The target is a SpoVG family protein from Clostridia.

Target sequence: MTQNTTFKGNKNNNQKRKLPYIKVRIDKLVDVDDCNTKAFANVTVGGAVAIHGIRVMNSRKGLFVAMPASNYVDENGETKFSEIAHPISKEVRDLLNSKVMEAYHQALDEQQSEDESENMSEDESESFTQSM

The starting binder is a nanobody (VHH): QVQLVESGGGLVQAGGSLRLSCAASGLTFNILALGWFRQAPGKEREFVAAIIRDGSTYYADSVKGRFTISRDNSKNTQYLQMNSLKPEDTAVYYCAAEKLDDPRTREKIRYWGQGTQVTVSS

Predicted structure:
Amino acid sequence: MTQNTTFKGNKNNNQKRKLPYIKVRIDKLVDVDDCNTKAFANVTVGGAVAIHGIRVMNSRKGLFVAMPASNYVDENGETKFSEIAHPISKEVRDLLNSKVMEAYHQALDEQQSEDESENMSEDESESFTQSM
Amino acid sequence: QVQLVESGGGLVQAGGSLRLSCAASGLTFNILALGWFRQAPGKEREFVAAIIRDGSTYYADSVKGRFTISRDNSKNTQYLQMNSLKPEDTAVYYCAAEKLDDPRTREKIRYWGQGTQVTVSS
């Protein structure tokens, strides 16, 4: 009886410990008008697999995390998408999304702090991608 | 806002060559593909060739090995080199550009040029 329930109705920690460790690095912030991409990210999963080409993108419904996809054109001339990597569970998808968005906002805050420190006497020689 | 202008069409003898050009204006960072379609009288518009952002190229089986698509990003221009032309290649050739409208839903918009006539005589 109690053997059956030891870790099922227990708490959230058992579920979290089955999730992979996700480390994110923002490679580049993008600040270009009419460009849906806002950042490029690298994600390391479980300390073992690195996924490149993850992006923070804008859409009509706000920012989201886009997994890398390759494109091809079929025999009728229609562009198709083939995802290279993606989470297969909602829990991992939510975790990955959360970690990437957290890293993105941290990178924005660090860029803003650097810009404020430089603004005292600096000109506009800052890189195009570092405005804000 | 993308405008596409074709040029280079005309009359050519079978076995000959033509090079079509398509100049684009209003280029955005969301372009997925550039390409060519053609329509012969009384037929549906059909795919000819495409080049996507990573430079990969795609061709209809009927033109593979004879046609080559390329682009020059510095001039916002794409090209269709048509070699070994046959009478069945006679059609109006349309330049096309495909844009990702919403990256979340992967909705797309396609833009068309006005077309350029290619006529291949025996």
């Amino acid at each position: 009886m109690t053997q059956n329930t030891t870790f099922k109705g227990n708490k959230n920690n058992n579920q979290k410990r089955k999730l992979p460790y996700i480390k994110v690095r923002i490679d580049k912030l993008v600040d270009v008008d009419d460009c849906n991409t806002k950042a490029f990210a690298n994600v390391t999963v479980g300390g073992a697999v690195a996924i490149h080409g993850i992006r923070v993108m804008n859409s009509r419904k706000g920012l989201f995390v886009a997994m890398p996809a390759s494109n091809y054109v079929d025999e009728n001339g229609e562009t198709k998408f083939s995802e290279i990597a993606h989470p297969i569970s909602k829990e991992v998808r939510d975790l990955l999304n959360s970690k990437v968005m957290e890293a993105y906002h941290q990178a924005l805050d660090e860029q803003q702090s650097e810009d404020e420190s430089e603004n005292m006497s600096e000109d506009e020689s800052e890189s195009f991608t570092q405005s804000m | 806002q993308v405008q596409l202008v074709e040029s280079g069409g005309g009359l050519v003898q079978a076995g000959g060559s033509l090079r079509l050009s398509c100049a684009a204006s209003g280029l955005t960072f969301n372009i997925l593909a550039l390409g060519w379609f053609r329509q012969a009288p009384g037929k549906e518009r059909e795919f000819v060739a495409a080049i996507i952002r990573d430079g990969s190229t795609y061709y209809a089986d009927s033109v593979k090995g004879r046609f080559t698509i390329s682009r020059d990003n510095s001039k916002n221009t794409q090209y269709l080199q048509m070699n070994s032309l046959k009478p069945e290649d006679t059609a109006v050739y349309y330049c096309a550009a495909e844009k990702l409208d919403d990256p979340r839903t992967r909705e797309k918009i396609r833009y068309w040029g006005q077309g350029t006539q290619v006529t291949v005589s025996s």

The site on the target includes a loop from Val32 to Asn36, a stretch from Met57 to Phe64 bearing the positively charged Arg60, and strands between Asn71 and Glu83. Numbering runs sequentially along each chain, without an antibody scheme. All structures and binding effects here come from computation rather than measurement. Each candidate edits the baseline, the best design so far, and is compared with it.

Problem: The binder's Asn30, in CDR1, hydrogen-bonds to the backbone of target Asp34, and its Ala50, in CDR2, rests on target Val73. Do Asn30 to Tyr and Ala50 to Asp undermine what the baseline already does well?

Solution: Yes, they are predicted to undermine it severely, and no reliable binding pose emerges. Burying a charge against valine may be costly, but neither edit is tested alone.

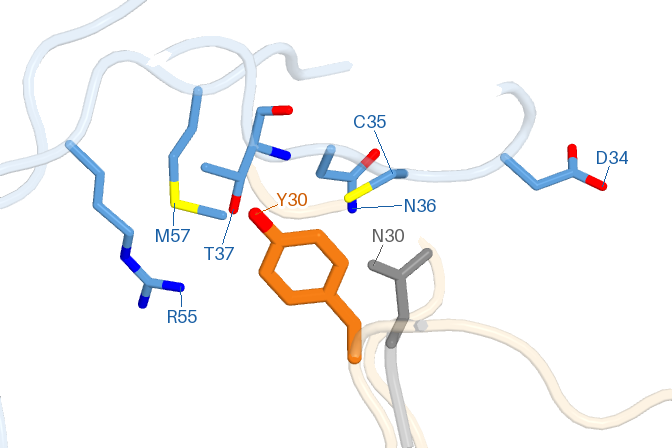
Asn30 to Tyr is overlaid on the baseline pose near target Asp34 and Asn36, with the old side chain gray, the new one orange and target residues blue. Dashes in these pictures mark polar contacts in a single prediction; the description keeps to bonds found in a majority of the models.

Problem: In CDR3, Asp102 packs against target Arg60 and forms a salt bridge with it. Binder Arg104 touches target Phe64 and hydrogen-bonds to Ser59 and the backbones of Gly62 and Leu63. Is binding better after Asp102 to Gln and Arg104 to Ile, or not?

Solution: Not. Predicted binding is far worse, with no dependable pose. Glutamine lacks the charge and isoleucine the hydrogen-bonding side chain, so either could be responsible.

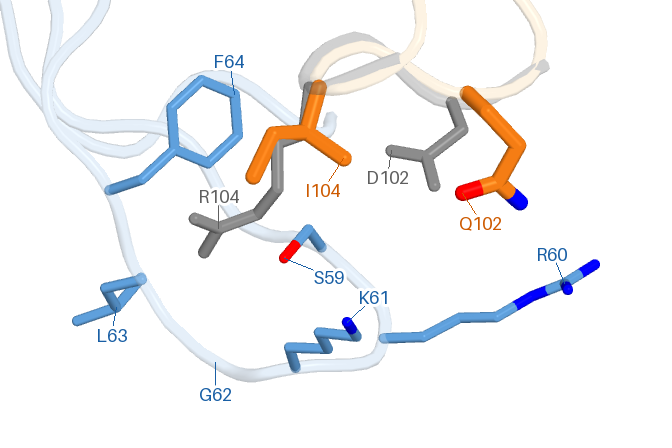
Asp102 to Gln and Arg104 to Ile appear beside target Ser59, Arg60 and Phe64.

Problem: After Asp102 to Leu alone, replacing that partner of target Arg60, does the binder attach better than before?

Solution: No, it is expected to attach far less well, and its placement is uncertain. A hydrophobic side chain probably cannot replace an acid beside this arginine.

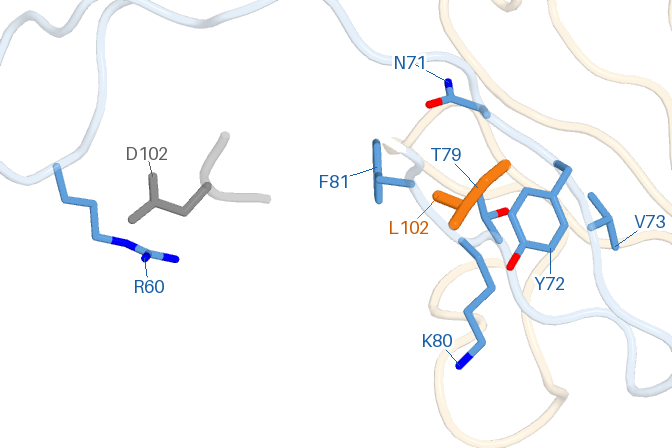
Asp102 to Leu is overlaid on the baseline pose, with target Arg60 and Phe81 drawn.

Problem: Binder Arg104 reaches the target's Ser59 to Phe64 segment, while Arg110, also in CDR3, hydrogen-bonds to the backbone of target Gly77. Do Arg104 to Asn and Arg110 to Leu damage the interface?

Solution: Yes, computed binding suffers greatly, leaving no trustworthy pose. Asparagine may be too short and leucine's side chain cannot donate hydrogen bonds, though their effects cannot be separated.

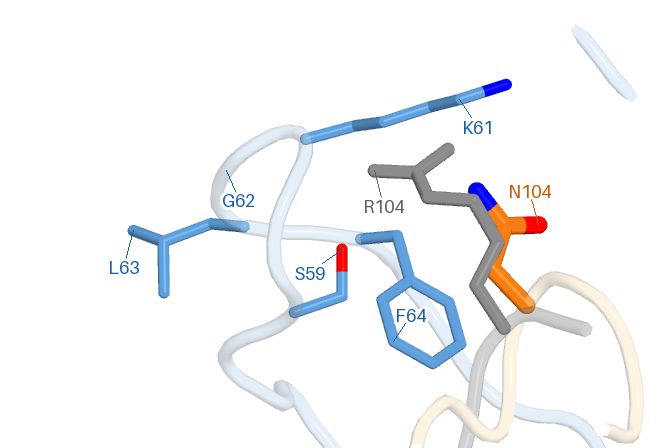
Arg104 to Asn is shown with target Ser59, Gly62 and Phe64.

Problem: Tyr58, in CDR2, lies against target Tyr72 and Val73. Does Tyr58 to Leu undermine the baseline?

Solution: Yes, the prediction is far worse, and the pose is unresolved. Leucine's branched shape may fit this strand poorly.

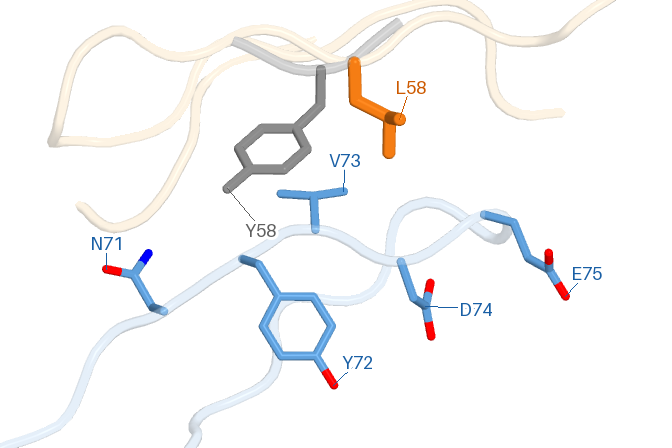
Tyr58 to Leu appears beside target Tyr72 and Val73.

Problem: Arg106, in CDR3, leans on target Phe81 and forms a salt bridge with Glu83. Is binding better after Arg106 to Asn, or not?

Solution: Not. Modelled binding is much worse, without a clear pose. A short, neutral amide probably gives up the attraction to the glutamate.

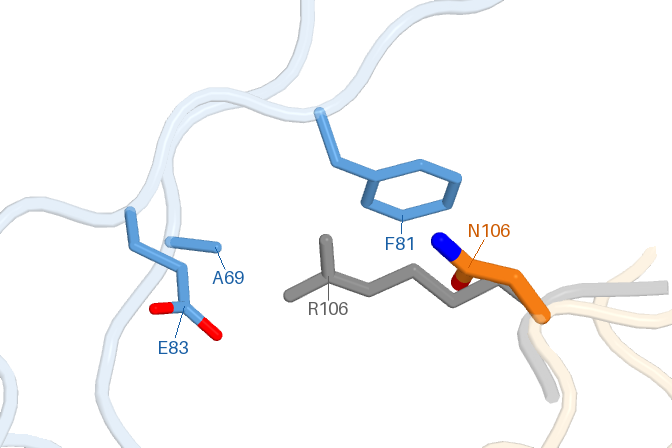
Arg106 to Asn is overlaid on the baseline pose near target Phe81 and Glu83.

Problem: Leu32, in CDR1, nestles against target Thr79 and Phe81. After Leu32 to Phe, does the binder attach better?

Solution: No, it is predicted to attach far less well and cannot be placed reliably. The rigid ring may be too bulky for this space.

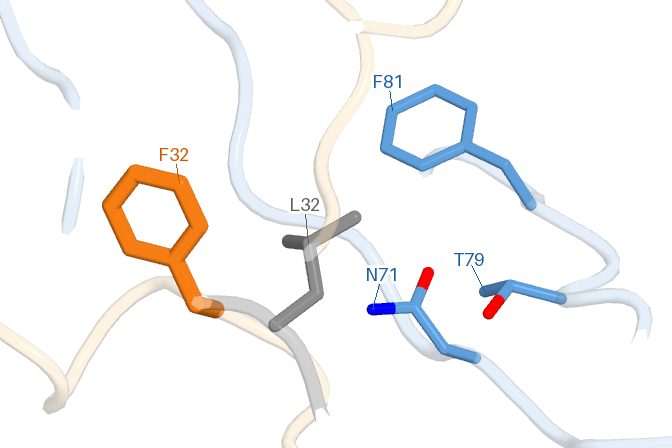
Leu32 to Phe is shown with target Thr79 and Phe81.

Problem: Pro103, in CDR3, sits against target Asn36, Met57 and Phe64. Does Pro103 to Leu damage the interface?

Solution: Yes, predicted binding suffers heavily, and no convincing pose remains. Leucine is also nonpolar, so proline's compact shape or backbone restraint probably matters.

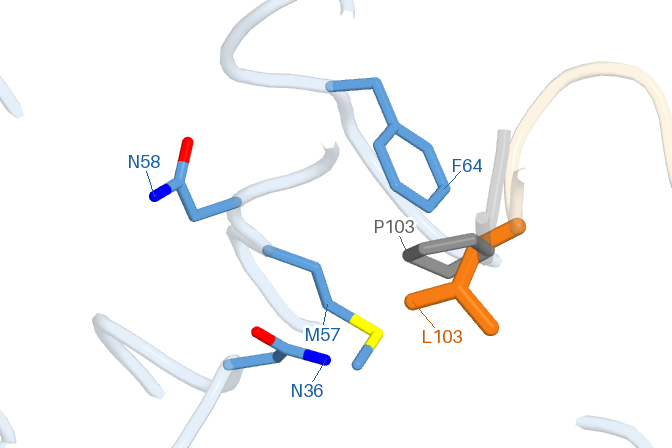
Pro103 to Leu appears among target Asn36, Met57 and Phe64.

Problem: Leu100, in CDR3, only grazes target Asn36 and Phe81. Does Leu100 to Asp undermine the baseline?

Solution: Yes, the computed result is far worse. Asp100 brushes target Asn36 and Met57, and the pose shifts. Binder Pro103 gains contact with target Phe81, but binder Leu32 loses it, Phe29 leaves target Val32, and Asp102 loses its salt bridge to target Arg60. Adding a charge at this marginal position apparently disturbs contacts elsewhere.

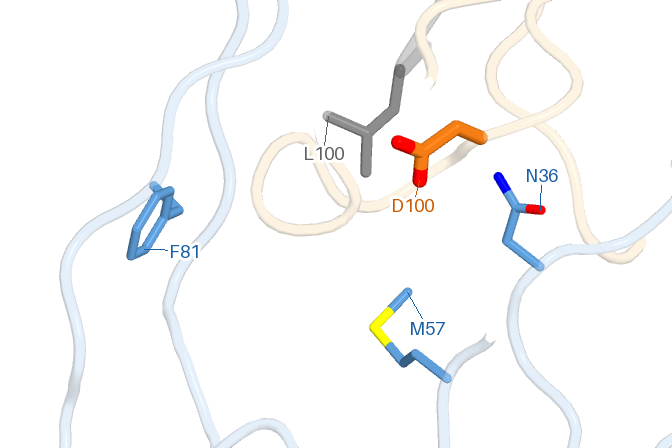
Leu100 to Asp is shown with target Asn36, Met57 and Phe81.

Problem: Is binding better after Pro103 to Gln, at the binder position facing target Asn36, Met57 and Phe64, or not?

Solution: Not. It is predicted to be far worse, with an uncertain pose. Polar and nonpolar replacements both fare badly, suggesting that proline's geometry is what counts.

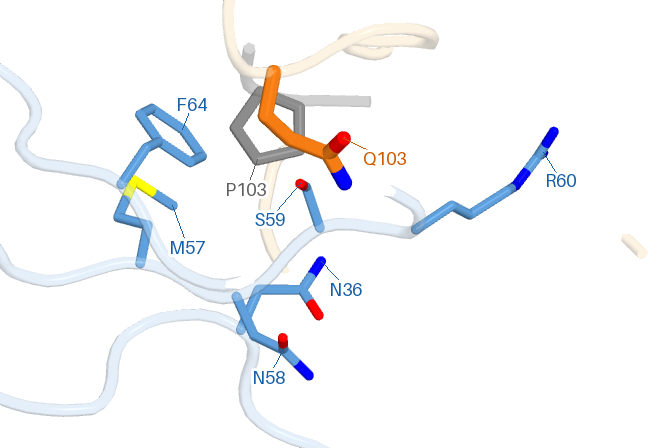
Pro103 to Gln appears near target Asn36, Met57 and Phe64.

Problem: After Arg106 to Ser, replacing the partner of target Phe81 and Glu83, does the binder attach better?

Solution: No, it is expected to attach less well. Ser106 still touches target Phe81, and binder Leu100 now packs there too, but the salt bridge is gone, which probably explains the decline. The contacts do not show why serine costs less than asparagine.

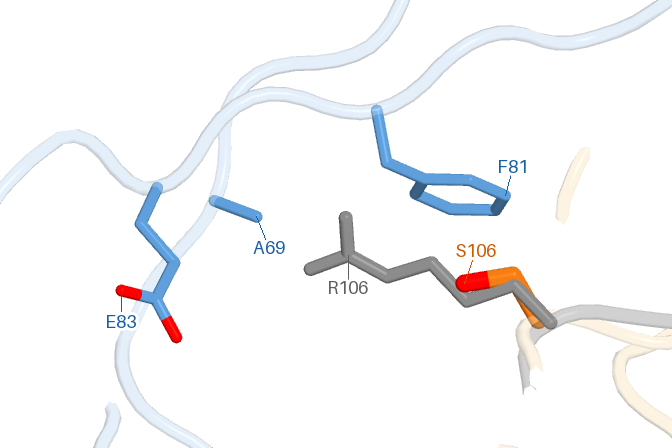
Arg106 to Ser is shown beside target Phe81 and Glu83.

Problem: Does Tyr58 to Ile, at the binder's contact with target Tyr72 and Val73, damage the interface?

Solution: Yes, modelled binding suffers greatly, and no pose is dependable. As with leucine, a branched hydrocarbon seems ill suited here.

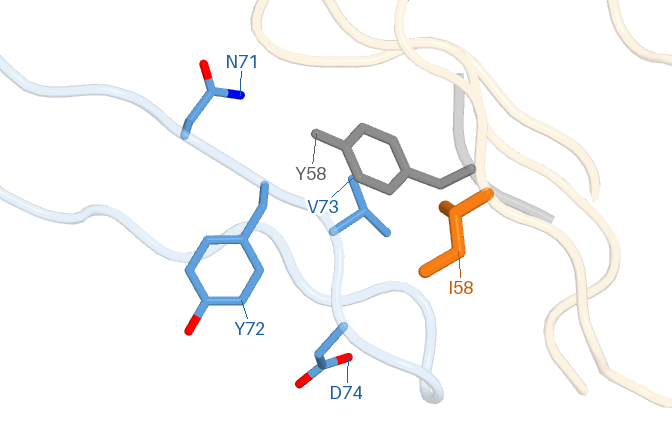
Tyr58 to Ile appears with target Tyr72 and Val73.

Problem: Binder Leu100 skims target Asn36 and Phe81, while binder Pro103 rests on target Asn36, Met57 and Phe64. Do Leu100 to Arg and Pro103 to Asp undermine the baseline?

Solution: Yes, the prediction is far worse, with no settled pose. Losing proline could suffice, although the arginine's share is unknown. The starting design remains the baseline.

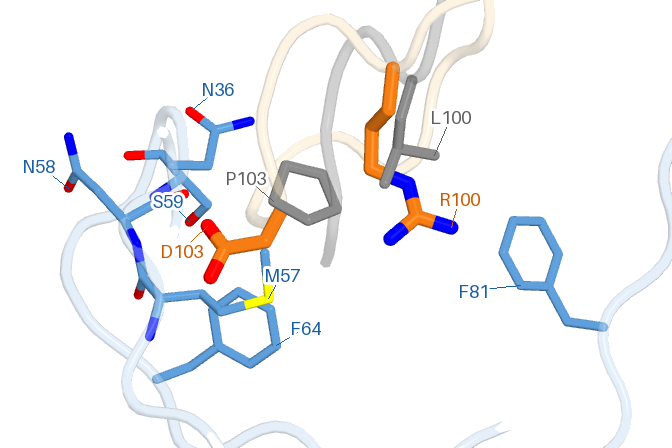
Leu100 to Arg and Pro103 to Asp are overlaid on the baseline pose near target Asn36, Met57 and Phe81.

Problem: Phe29, in CDR1, lies against target Val32 and Cys35. Is binding better after Phe29 to Tyr, or not?

Solution: Better, yes, by prediction, and this candidate becomes the baseline. Tyr29 keeps those contacts and adds target Asp34. Binder Asn30 now packs against target Asn36 and hydrogen-bonds to its backbone, and binder Pro103 reaches target Ser59. Keeping the ring while adding a hydroxyl plausibly suits this partly polar loop.

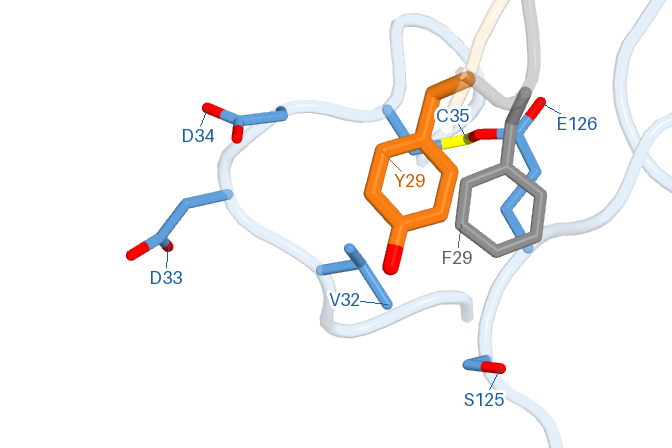
Phe29 to Tyr is shown with target Val32, Asp34 and Cys35.

Problem: Binder Asn30 hydrogen-bonds to the backbones of target Asp34 and Asn36. Lys108, in CDR3, forms a salt bridge with target Glu78 and a hydrogen bond to the Thr79 backbone. After Asn30 to Ser and Lys108 to Gln, does the binder attach better?

Solution: No, it is predicted to attach far less well, so the baseline stays. Ser30 only brushes target Asn36, and binder Tyr29 loses target Asp34. Gln108 keeps the hydrogen bond but not the salt bridge, a plausible cost that this pairing cannot isolate.

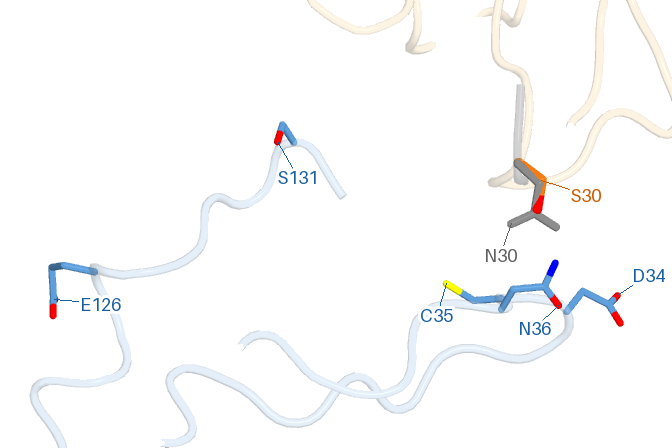
Asn30 to Ser appears beside target Asp34 and Asn36.

Problem: Binder Asn30 holds the target backbone at Asp34 and Asn36, and Asp101, in CDR3, forms a salt bridge with target Arg60. Do Asn30 to Ser and Asp101 to Leu damage the interface?

Solution: No, predicted binding benefits, and both edits join the baseline. Ser30 and Leu101 make only glancing contact with those partners. Binder Tyr29 loses target Asp34, while binder Leu34 gains target Phe128. That new packing may help, but the contacts do not fully explain the gain, and neither edit earns sole credit. Since Ser30 is tolerated here, suspicion for the previous result leans toward Lys108 to Gln.

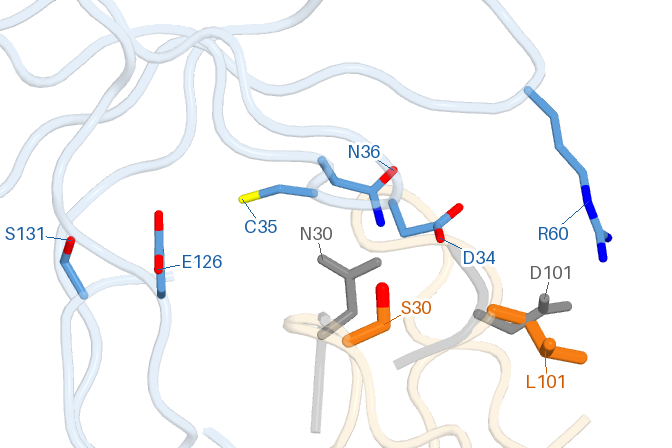
Asn30 to Ser and Asp101 to Leu are shown with target Asp34, Asn36 and Arg60.

Problem: Binder Tyr58 still rests on target Tyr72 and Val73. Does Tyr58 to Lys undermine the baseline?

Solution: No, it is predicted to keep pace, though it is not carried forward. Lys58 retains only target Val73, which binder Phe47 stops touching. An unbranched chain may fit where branched ones do not, but the baseline has also changed since those candidates.

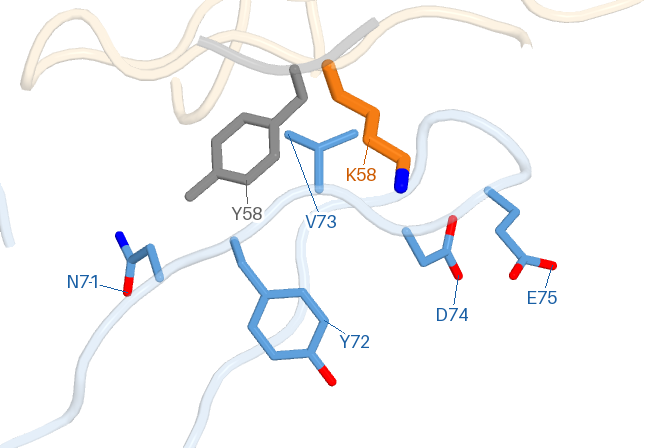
Tyr58 to Lys appears beside target Tyr72 and Val73.

The best design carries Phe29 to Tyr, Asn30 to Ser and Asp101 to Leu. It is predicted to bind far better than the start, with a confidently modelled interface.

Final sequence: QVQLVESGGGLVQAGGSLRLSCAASGLTYSILALGWFRQAPGKEREFVAAIIRDGSTYYADSVKGRFTISRDNSKNTQYLQMNSLKPEDTAVYYCAAEKLLDPRTREKIRYWGQGTQVTVSS

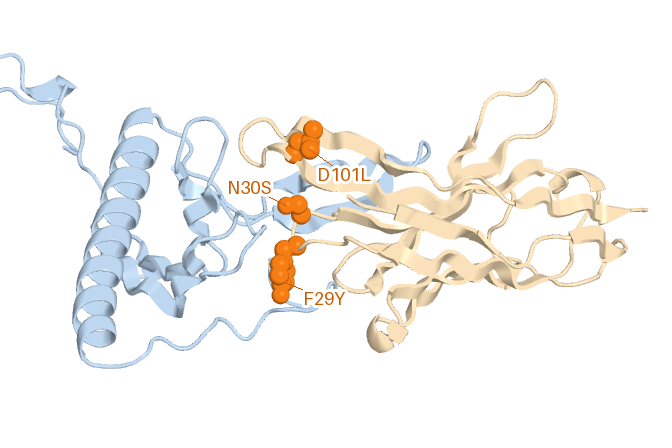
The final complex shows the target in pale blue and the binder in pale orange, with the edited side chains as orange spheres.

The predictions favor a CDR3 that keeps Asp102 beside target Arg60, compact Pro103 against target Met57 and Phe64, and Arg106 on target Phe81. Paired edits suggest, less firmly, keeping long, positive side chains at binder Arg104, for hydrogen bonds to the target backbone, and Lys108, for target Glu78. Not every charge is needed: binder position 101 accepts leucine alongside Ser30, while Glu107 supplies the final salt bridge to target Arg60.

In CDR1, they favor tyrosine at 29 against target Val32 and Cys35, and leucine at 32 against target Thr79 and Phe81. The final model also gathers binder Ile31, Leu34, Arg53 and Arg71 around Phe128 in the target's tail, although no candidate tests those positions. The predictions argue against replacing binder Pro103, shortening Arg106, or placing phenylalanine at 32, leucine or isoleucine at 58, aspartate at 100 or leucine at 102.